# Antibody substitutions against a bacterial YlxR domain-containing protein

A histidine on a helix of the target, a bacterial YlxR domain-containing protein, lies where both chains of the starting antibody Fv meet it. Nothing here is measured: every structure and every effect is a prediction.

Target sequence: MAEVTNKSRPRHVPQRTCVACRRTTVKRDLVRIVRTPEGTVEIDASGKKSGRGAYLCRAQQCWQSALKKERLDYALKTKLTPAEKEALLQYAHSLPAQSEEG

Starting design: VH: EVQLVESGGGLVKPGGSLRLSCAASGFTISSLLMNWVRQAPGKGLEWVGRIISKAFGGPTDYAAPVKGRFTISRDDSKNTLYLQMNSLKSEDTAVYYCTTNYYDVGSLTYSQYWGQGTLVTVSS VL: QSVLTQPPSVSGAPGQRVTISCTGSSSIIDDSSLIYWYQQLPGTAPKLIIYGTSKRPSGVPDRFSASKSGPSASLAITGLQAEDEADYYCQSYYLGDTVIGVFGTGTKVTVL

Folding the sequences together gives this model.
Amino acid sequence: MAEVTNKSRPRHVPQRTCVACRRTTVKRDLVRIVRTPEGTVEIDASGKKSGRGAYLCRAQQCWQSALKKERLDYALKTKLTPAEKEALLQYAHSLPAQSEEG
Amino acid sequence: EVQLVESGGGLVKPGGSLRLSCAASGFTISSLLMNWVRQAPGKGLEWVGRIISKAFGGPTDYAAPVKGRFTISRDDSKNTLYLQMNSLKSEDTAVYYCTTNYYDVGSLTYSQYWGQGTLVTVSS
Amino acid sequence: QSVLTQPPSVSGAPGQRVTISCTGSSSIIDDSSLIYWYQQLPGTAPKLIIYGTSKRPSGVPDRFSASKSGPSASLAITGLQAEDEADYYCQSYYLGDTVIGVFGTGTKVTVL
Repeated sequence: MAEVTNKSRPRHVPQRTCVACRRTTVKRDLVRIVRTPEGTVEIDASGKKSGRGAYLCRAQQCWQSALKKERLDYALKTKLTPAEKEALLQYAHSLPAQSEEG
Repeated sequence: EVQLVESGGGLVKPGGSLRLSCAASGFTISSLLMNWVRQAPGKGLEWVGRIISKAFGGPTDYAAPVKGRFTISRDDSKNTLYLQMNSLKSEDTAVYYCTTNYYDVGSLTYSQYWGQGTLVTVSS
Repeated sequence: QSVLTQPPSVSGAPGQRVTISCTGSSSIIDDSSLIYWYQQLPGTAPKLIIYGTSKRPSGVPDRFSASKSGPSASLAITGLQAEDEADYYCQSYYLGDTVIGVFGTGTKVTVL
């Protein structure tokens, strides 16, 4: 690849909004959670899984808010099962308490 | 073979300092959350602190009794976790374990490995 | 000064069921807490037997089970075997901005 900048015009950078804190940022800074066509809710590490998606910051406090206030249930138009909620909490466990704003 | 090996324990006087190492083999720690846990002789387990992957900025968290005195760091190029212990007190006497946590979002599995521990004795 | 309280000991005959409680305040165990359980055989490092409140890692027999209710968590061992004689610890992990990693006081399980 040439050293040519891959920076597209600002409107070409995909952005998404965290369902908890409502911050809008580049998609790669967020975690996508998907309700698959089969109806299961899972973390979509690649960003490529089919289904209805919702986004959360890479910070525990956003996941706490989203799970406690059912914001993820609302965004995905489903009711999270106990098993799905546990899996989401286990993932959130590995995240920092708040976003790195360095 | 997955292995965590702690080293650097020994006898130290109150107020002294000691640096523990935890060397990992058979796997790479760079993407993993790492913990220190201690156990005083004849007592229960006590969480000391953790360090998250540098992919998330490498933040640390500490238990109240050690906050401000202990510092956790990692050198991913050496596959090694460290615990710097300063201003040591007799109540810091314990076997110190390193442990790793991993959650695979694809398989939804949680893994955890422990070292065998290294003894730190803080005594006059 | 967070404390997770466990009974100091429980005992049972082979084949029996034993339970171990782990009780804290609502600031230690709530809906956003994950509970972990560890088995420590004499002279060895702890081994994870329950993660995420109720899940078993691979290789842990299904006679180990766990649950959480209010400010309490519970580990159950059914079909008690001699090899289950060990110390057991719970641990609560908070999600959010609080300090995490509180261990319980420990319970010695004796097989009669």

Numbering runs sequentially along each chain. At the start, heavy-chain R50 hydrogen-bonds to the backbone of that histidine, target H93, while light-chain L34, Y36 and Y93 gather around it. Each mutant is built on and compared with the baseline, the best design so far.

1. Heavy-chain Y110, in CDR-H3, only grazes target Q90. What does Y110F do? Prediction: The substitution is predicted to be deleterious, and the baseline stays. The mutant cannot be placed reliably on the target, so a role for the missing hydroxyl is only an inference.

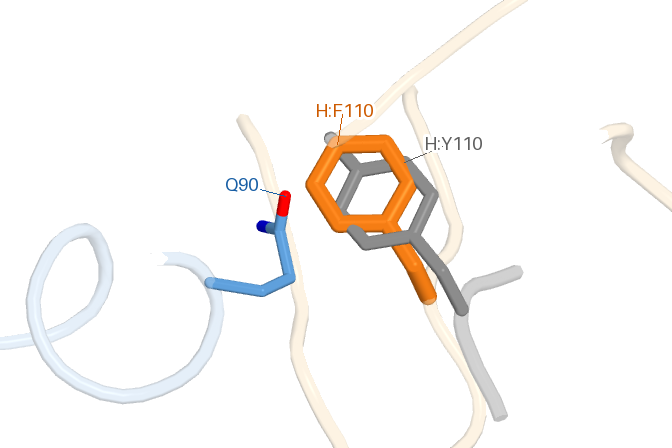
Heavy-chain Y110F is shown near target Q90, with the old side chain gray, the new one orange and the target residue blue. Throughout, dashed lines are the polar contacts of just the one model drawn; the text follows the consensus of the predictions, so the two can differ.

2. Light-chain L95, in CDR-L3, rests against target Q60, Q64, L89 and A92. How does L95F fare? Prediction: Computed binding goes up sharply, and this mutant becomes the baseline. The ring keeps Q60 and Q64, while elsewhere heavy-chain L33 reaches target S94 and light-chain K55 forms a salt bridge with target E86. The gain may owe something to the whole antibody settling differently.

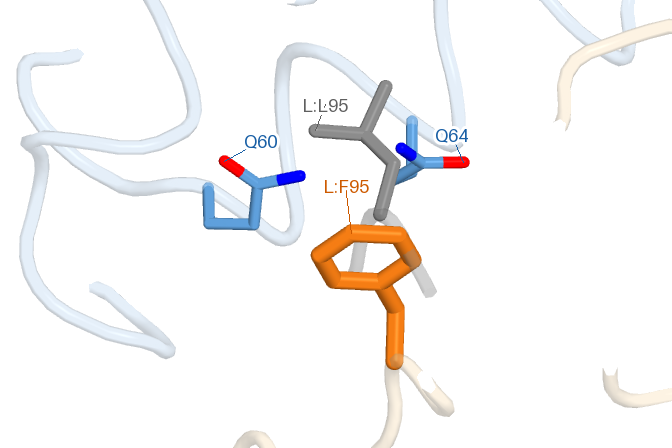
Light-chain L95F appears with target Q60 and Q64, the old binder laid onto the new pose.

3. Light-chain F95 now lies against target Q60 and Q64. What follows from F95Q? Prediction: The predicted effect is strongly negative, so F95 stays. No dependable model of the complex emerges. Although both target residues are polar, their methylene groups and flat amide faces may suit a nonpolar partner better than another flexible glutamine.

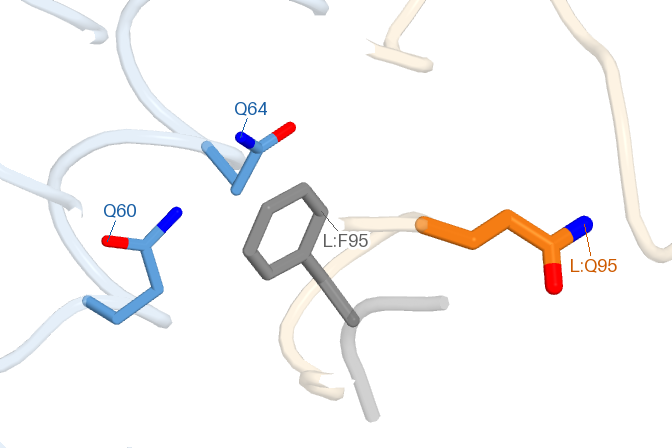
Light-chain F95Q appears with target Q60 and Q64, the mutant laid onto the earlier design's pose.

4. In this baseline, heavy-chain Y110 sits against target Q90. What is the effect of Y110I? Prediction: Computed binding goes down, and tyrosine is retained. Isoleucine scarcely reaches Q90, and heavy-chain L33 loses target S94. Like phenylalanine, it offers the glutamine no polar group, which may explain both results.

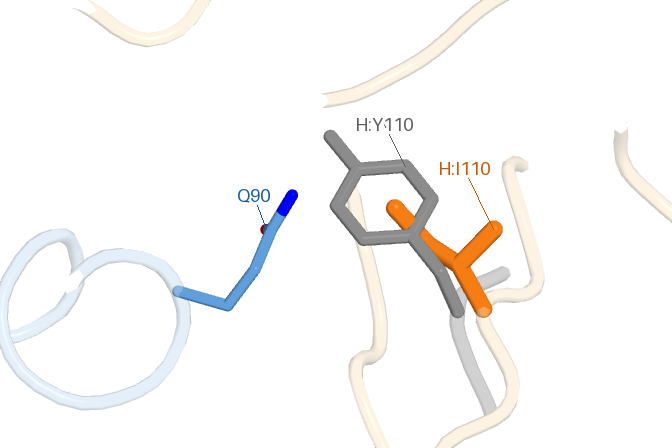
Heavy-chain Y110I is shown beside target Q90.

5. Heavy-chain Y103, in CDR-H3, touches target A87 and Q90. What happens with Y103F? Prediction: The change is predicted to be beneficial and joins the baseline. Phenylalanine keeps those contacts and adds target Y91. Without a hydroxyl that needs water or a bonding partner, the ring probably settles more easily against this helix.

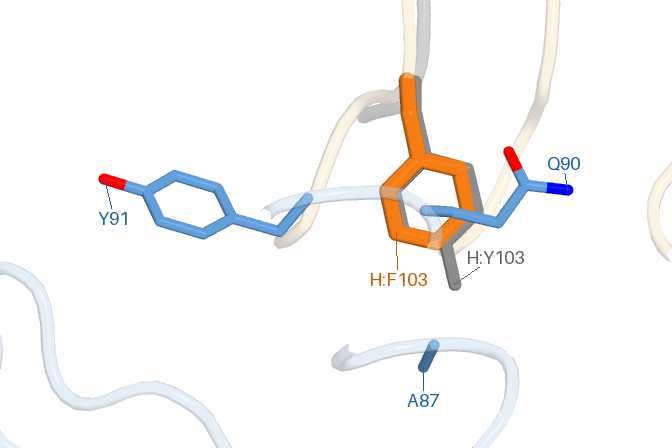
Heavy-chain Y103F is shown with target A87, Q90 and Y91.

6. Heavy-chain I52, in CDR-H2, meets the target loop residues L95 and P96. How does I52L compare? Prediction: The predicted effect is negative, and isoleucine stays. Leucine adds target S94, and light-chain F95 gains target L89 and A92. However, heavy-chain F103 loses target Y91 and heavy-chain V105 loses target I43. Moving the side-chain branch may shift the antibody at the expense of hydrophobic contacts made by CDR-H3.

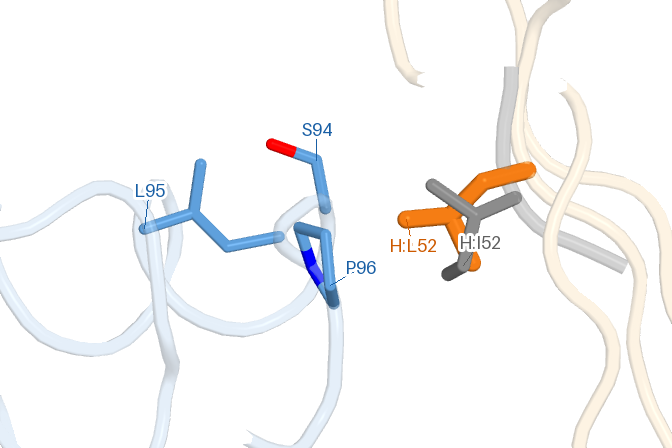
Heavy-chain I52L is drawn with target S94, L95 and P96.

7. Heavy-chain F56, also in CDR-H2, leans on target R58, L95 and P96. What comes of F56D? Prediction: The substitution is predicted to be advantageous and is carried forward. Aspartate forms a salt bridge with R58 and still touches P96. Pairing with the arginine's positive charge apparently outweighs losing target L95, along with a contact between light-chain F95 and target H93.

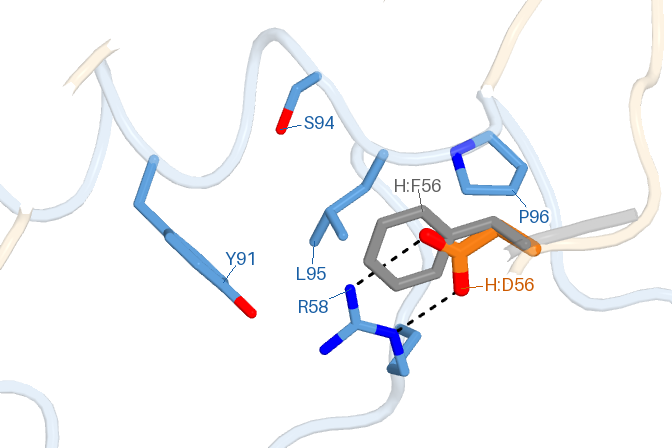
Heavy-chain F56D is shown among target R58, Y91, S94, L95 and P96.

8. Heavy-chain Y102, in CDR-H3, has no lasting contact with the target. What does Y102N do? Prediction: It is predicted to be neutral, and the baseline is unchanged. Asparagine likewise finds no steady target partner. A backbone hydrogen bond between light-chain D97 and target Q98 disappears, seemingly at little cost.

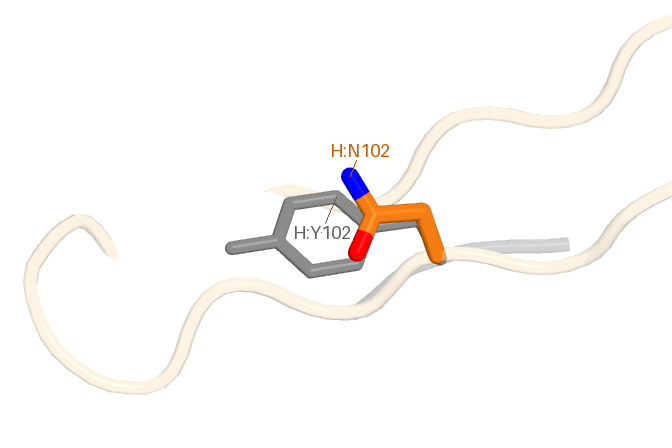
Heavy-chain Y102N is shown with no target residue near enough to draw.

9. Heavy-chain D56 pairs with target R58 and touches target P96. How does D56G fare? Prediction: Computed binding goes down steeply, so aspartate stays. Glycine loses the salt bridge and only brushes P96. Heavy-chain F103 also loses target Y91, though light-chain V99 gains target Q60. Phenylalanine and aspartate each engage R58 in their own way, whereas glycine has no side chain to offer and may also loosen the loop.

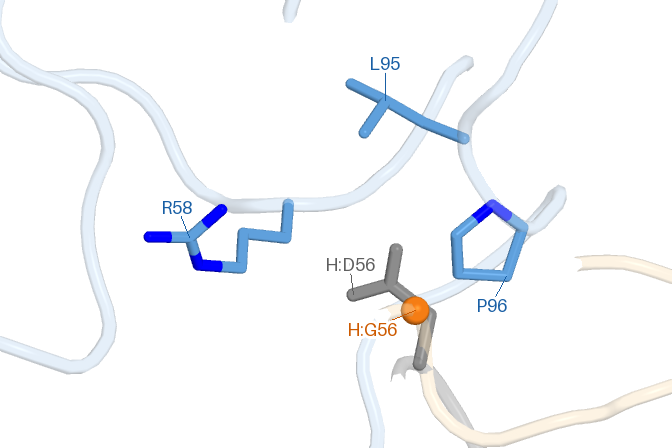
Heavy-chain D56G is drawn with target R58, L95 and P96.

10. Light-chain Y36, in CDR-L1, hydrogen-bonds to target Q90 in the current baseline. What follows from Y36L? Prediction: The change is predicted to be tolerated but is not adopted. Leucine makes no persistent target contact. The lost hydrogen bond may be worth little, perhaps because water can replace it.

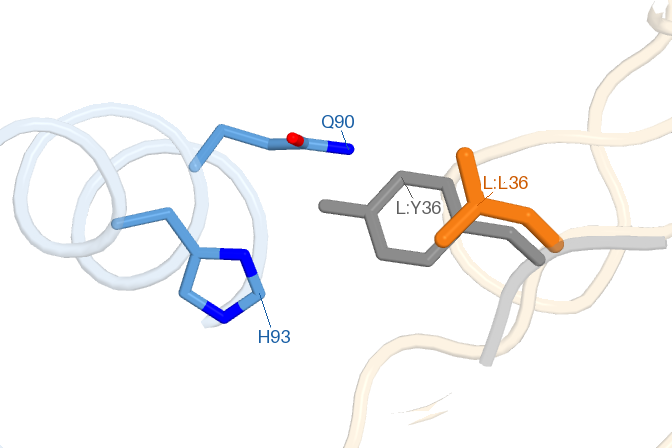
Light-chain Y36L appears with target Q90 and H93.

11. Heavy-chain I52 still lies against target L95 and P96. What happens with I52T? Prediction: This is predicted to be severely damaging, and isoleucine remains. Threonine keeps P96 but loses target L95. It branches like isoleucine but is shorter and more polar, so together with I52L it suggests that both nonpolar bulk and shape matter here.

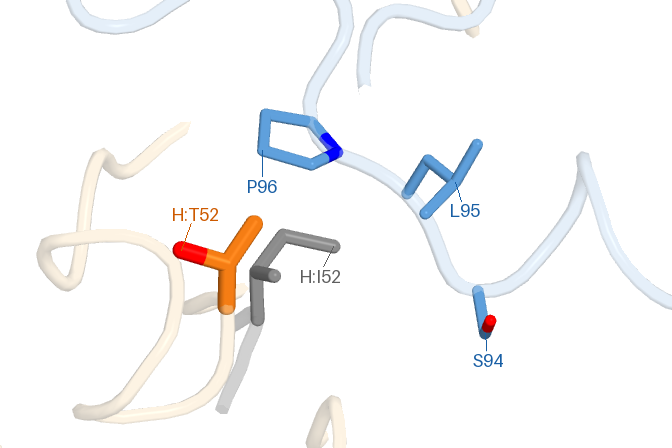
Heavy-chain I52T is shown with target S94, L95 and P96.

12. Light-chain F95 contacts target Q60 and Q64. How does F95I compare? Prediction: Computed binding stays about level, and the baseline keeps phenylalanine. Isoleucine touches only Q60, so neither an aromatic ring nor the Q64 contact seems essential. The contacts do not explain why isoleucine matches phenylalanine when leucine, in an earlier baseline, falls far short.

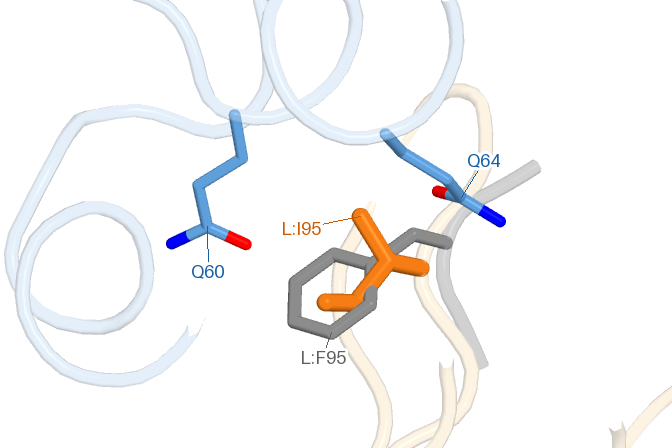
Light-chain F95I is drawn beside target Q60 and Q64.

13. Heavy-chain Y110 continues to rest on target Q90. What is the effect of Y110N? Prediction: The substitution is predicted to be neutral and is not carried forward. Asparagine hydrogen-bonds to Q90, and heavy-chain N101 gains a hydrogen bond to target H93. Meanwhile light-chain Y36 loses its bond to Q90, and light-chain K55 no longer presses against target E86. A polar group may matter more than a ring here, although the nonpolar mutants come from earlier baselines.

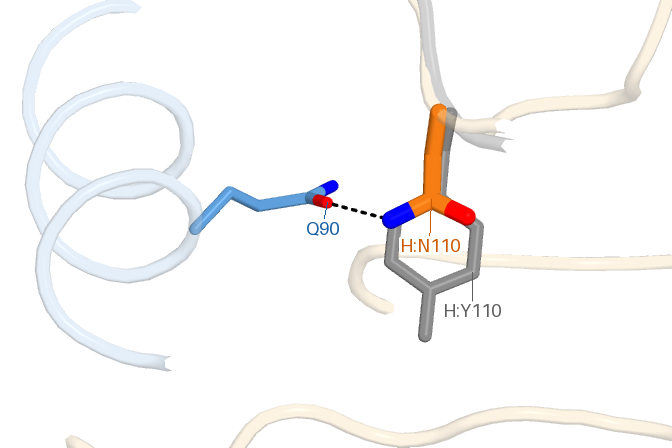
Heavy-chain Y110N appears next to target Q90.

14. Light-chain Y93, in CDR-L3, lies against target H93. What does Y93F do? Prediction: Computed binding is essentially unchanged, and tyrosine stays. Phenylalanine keeps the H93 contact, suggesting that the ring does the work and the hydroxyl adds little.

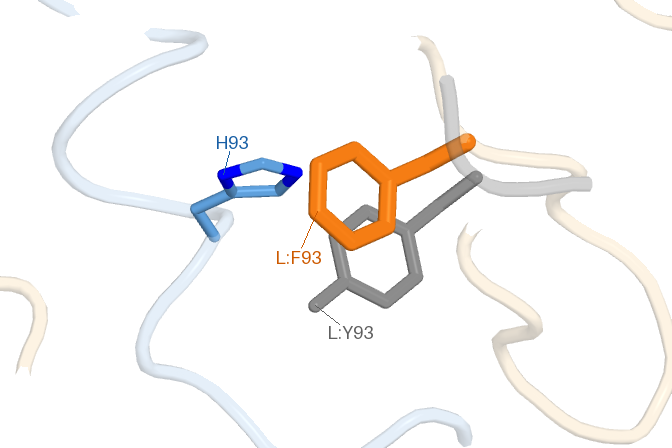
Light-chain Y93F is shown with target H93.

15. Light-chain D30, in CDR-L1, forms a salt bridge with target K68. What comes of D30E? Prediction: It is predicted to be tolerated, with no clear gain, so aspartate remains. Glutamate preserves the salt bridge, probably because the flexible lysine accommodates the extra methylene.

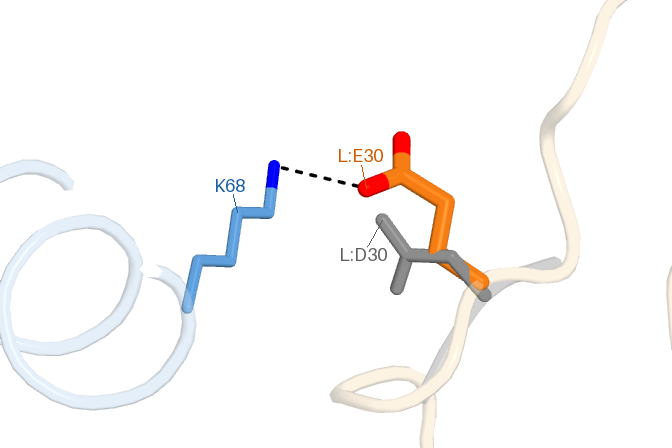
Light-chain D30E is drawn with target K68.

16. Heavy-chain P59, in CDR-H2, sits against target P96. How does P59E fare? Prediction: The predicted effect is strongly negative, and proline is kept. Glutamate still touches P96, but heavy-chain L33, D56 and F103 lose target S94, P96 and Y91, respectively. Proline's rigidity may hold CDR-H2 in shape, and another negative charge near heavy-chain D56 could disturb it further.

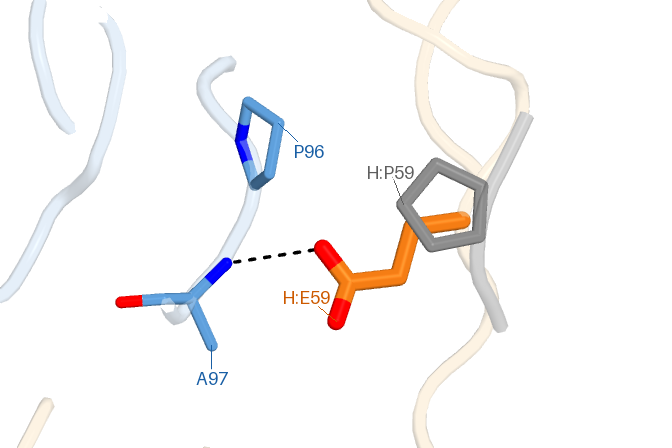
Heavy-chain P59E appears with target P96 and A97.

The best design overall is mutant 7, which carries heavy-chain F56D/Y103F and light-chain L95F. Its computed binding is far better than that of the starting design, and its interface is modelled with confidence.

Final design: VH: EVQLVESGGGLVKPGGSLRLSCAASGFTISSLLMNWVRQAPGKGLEWVGRIISKADGGPTDYAAPVKGRFTISRDDSKNTLYLQMNSLKSEDTAVYYCTTNYFDVGSLTYSQYWGQGTLVTVSS VL: QSVLTQPPSVSGAPGQRVTISCTGSSSIIDDSSLIYWYQQLPGTAPKLIIYGTSKRPSGVPDRFSASKSGPSASLAITGLQAEDEADYYCQSYYFGDTVIGVFGTGTKVTVL

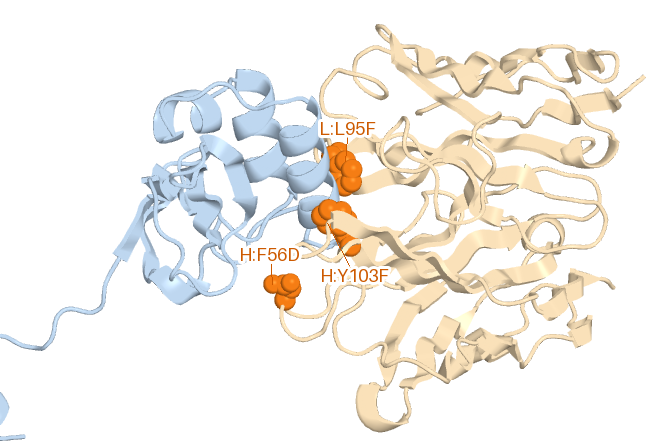
The final complex is shown with the target pale blue, the binder pale orange and the side chains that differ from the start as orange spheres.

Around target R58, L95 and P96, the predictions favor a closely fitted CDR-H2: heavy-chain I52 for nonpolar shape, D56 for charge pairing and P59, probably for rigidity. On the neighboring helix, they favor the plain ring of heavy-chain F103 against target A87, Q90 and Y91, with a side chain able to hydrogen-bond, tyrosine or asparagine, at heavy-chain position 110. Near target Q60, they favor phenylalanine or isoleucine at light-chain position 95.

The modelled interface accepts either acid at light-chain position 30 opposite target K68, and tyrosine or phenylalanine at light-chain position 93 against target H93. Light-chain Y36 and heavy-chain Y102 also appear replaceable. Heavy-chain R50 bonds to the target backbone, heavy-chain V105 covers target I43 and Y91, and light-chain K55 pairs with target E86, but no mutant tests these positions directly.

The predictions argue against leucine or threonine at heavy-chain position 52, glycine at 56, glutamate at 59, and phenylalanine or isoleucine at 110, as well as leucine or glutamine at light-chain position 95. They leave the least room for change where CDR-H2 meets target P96.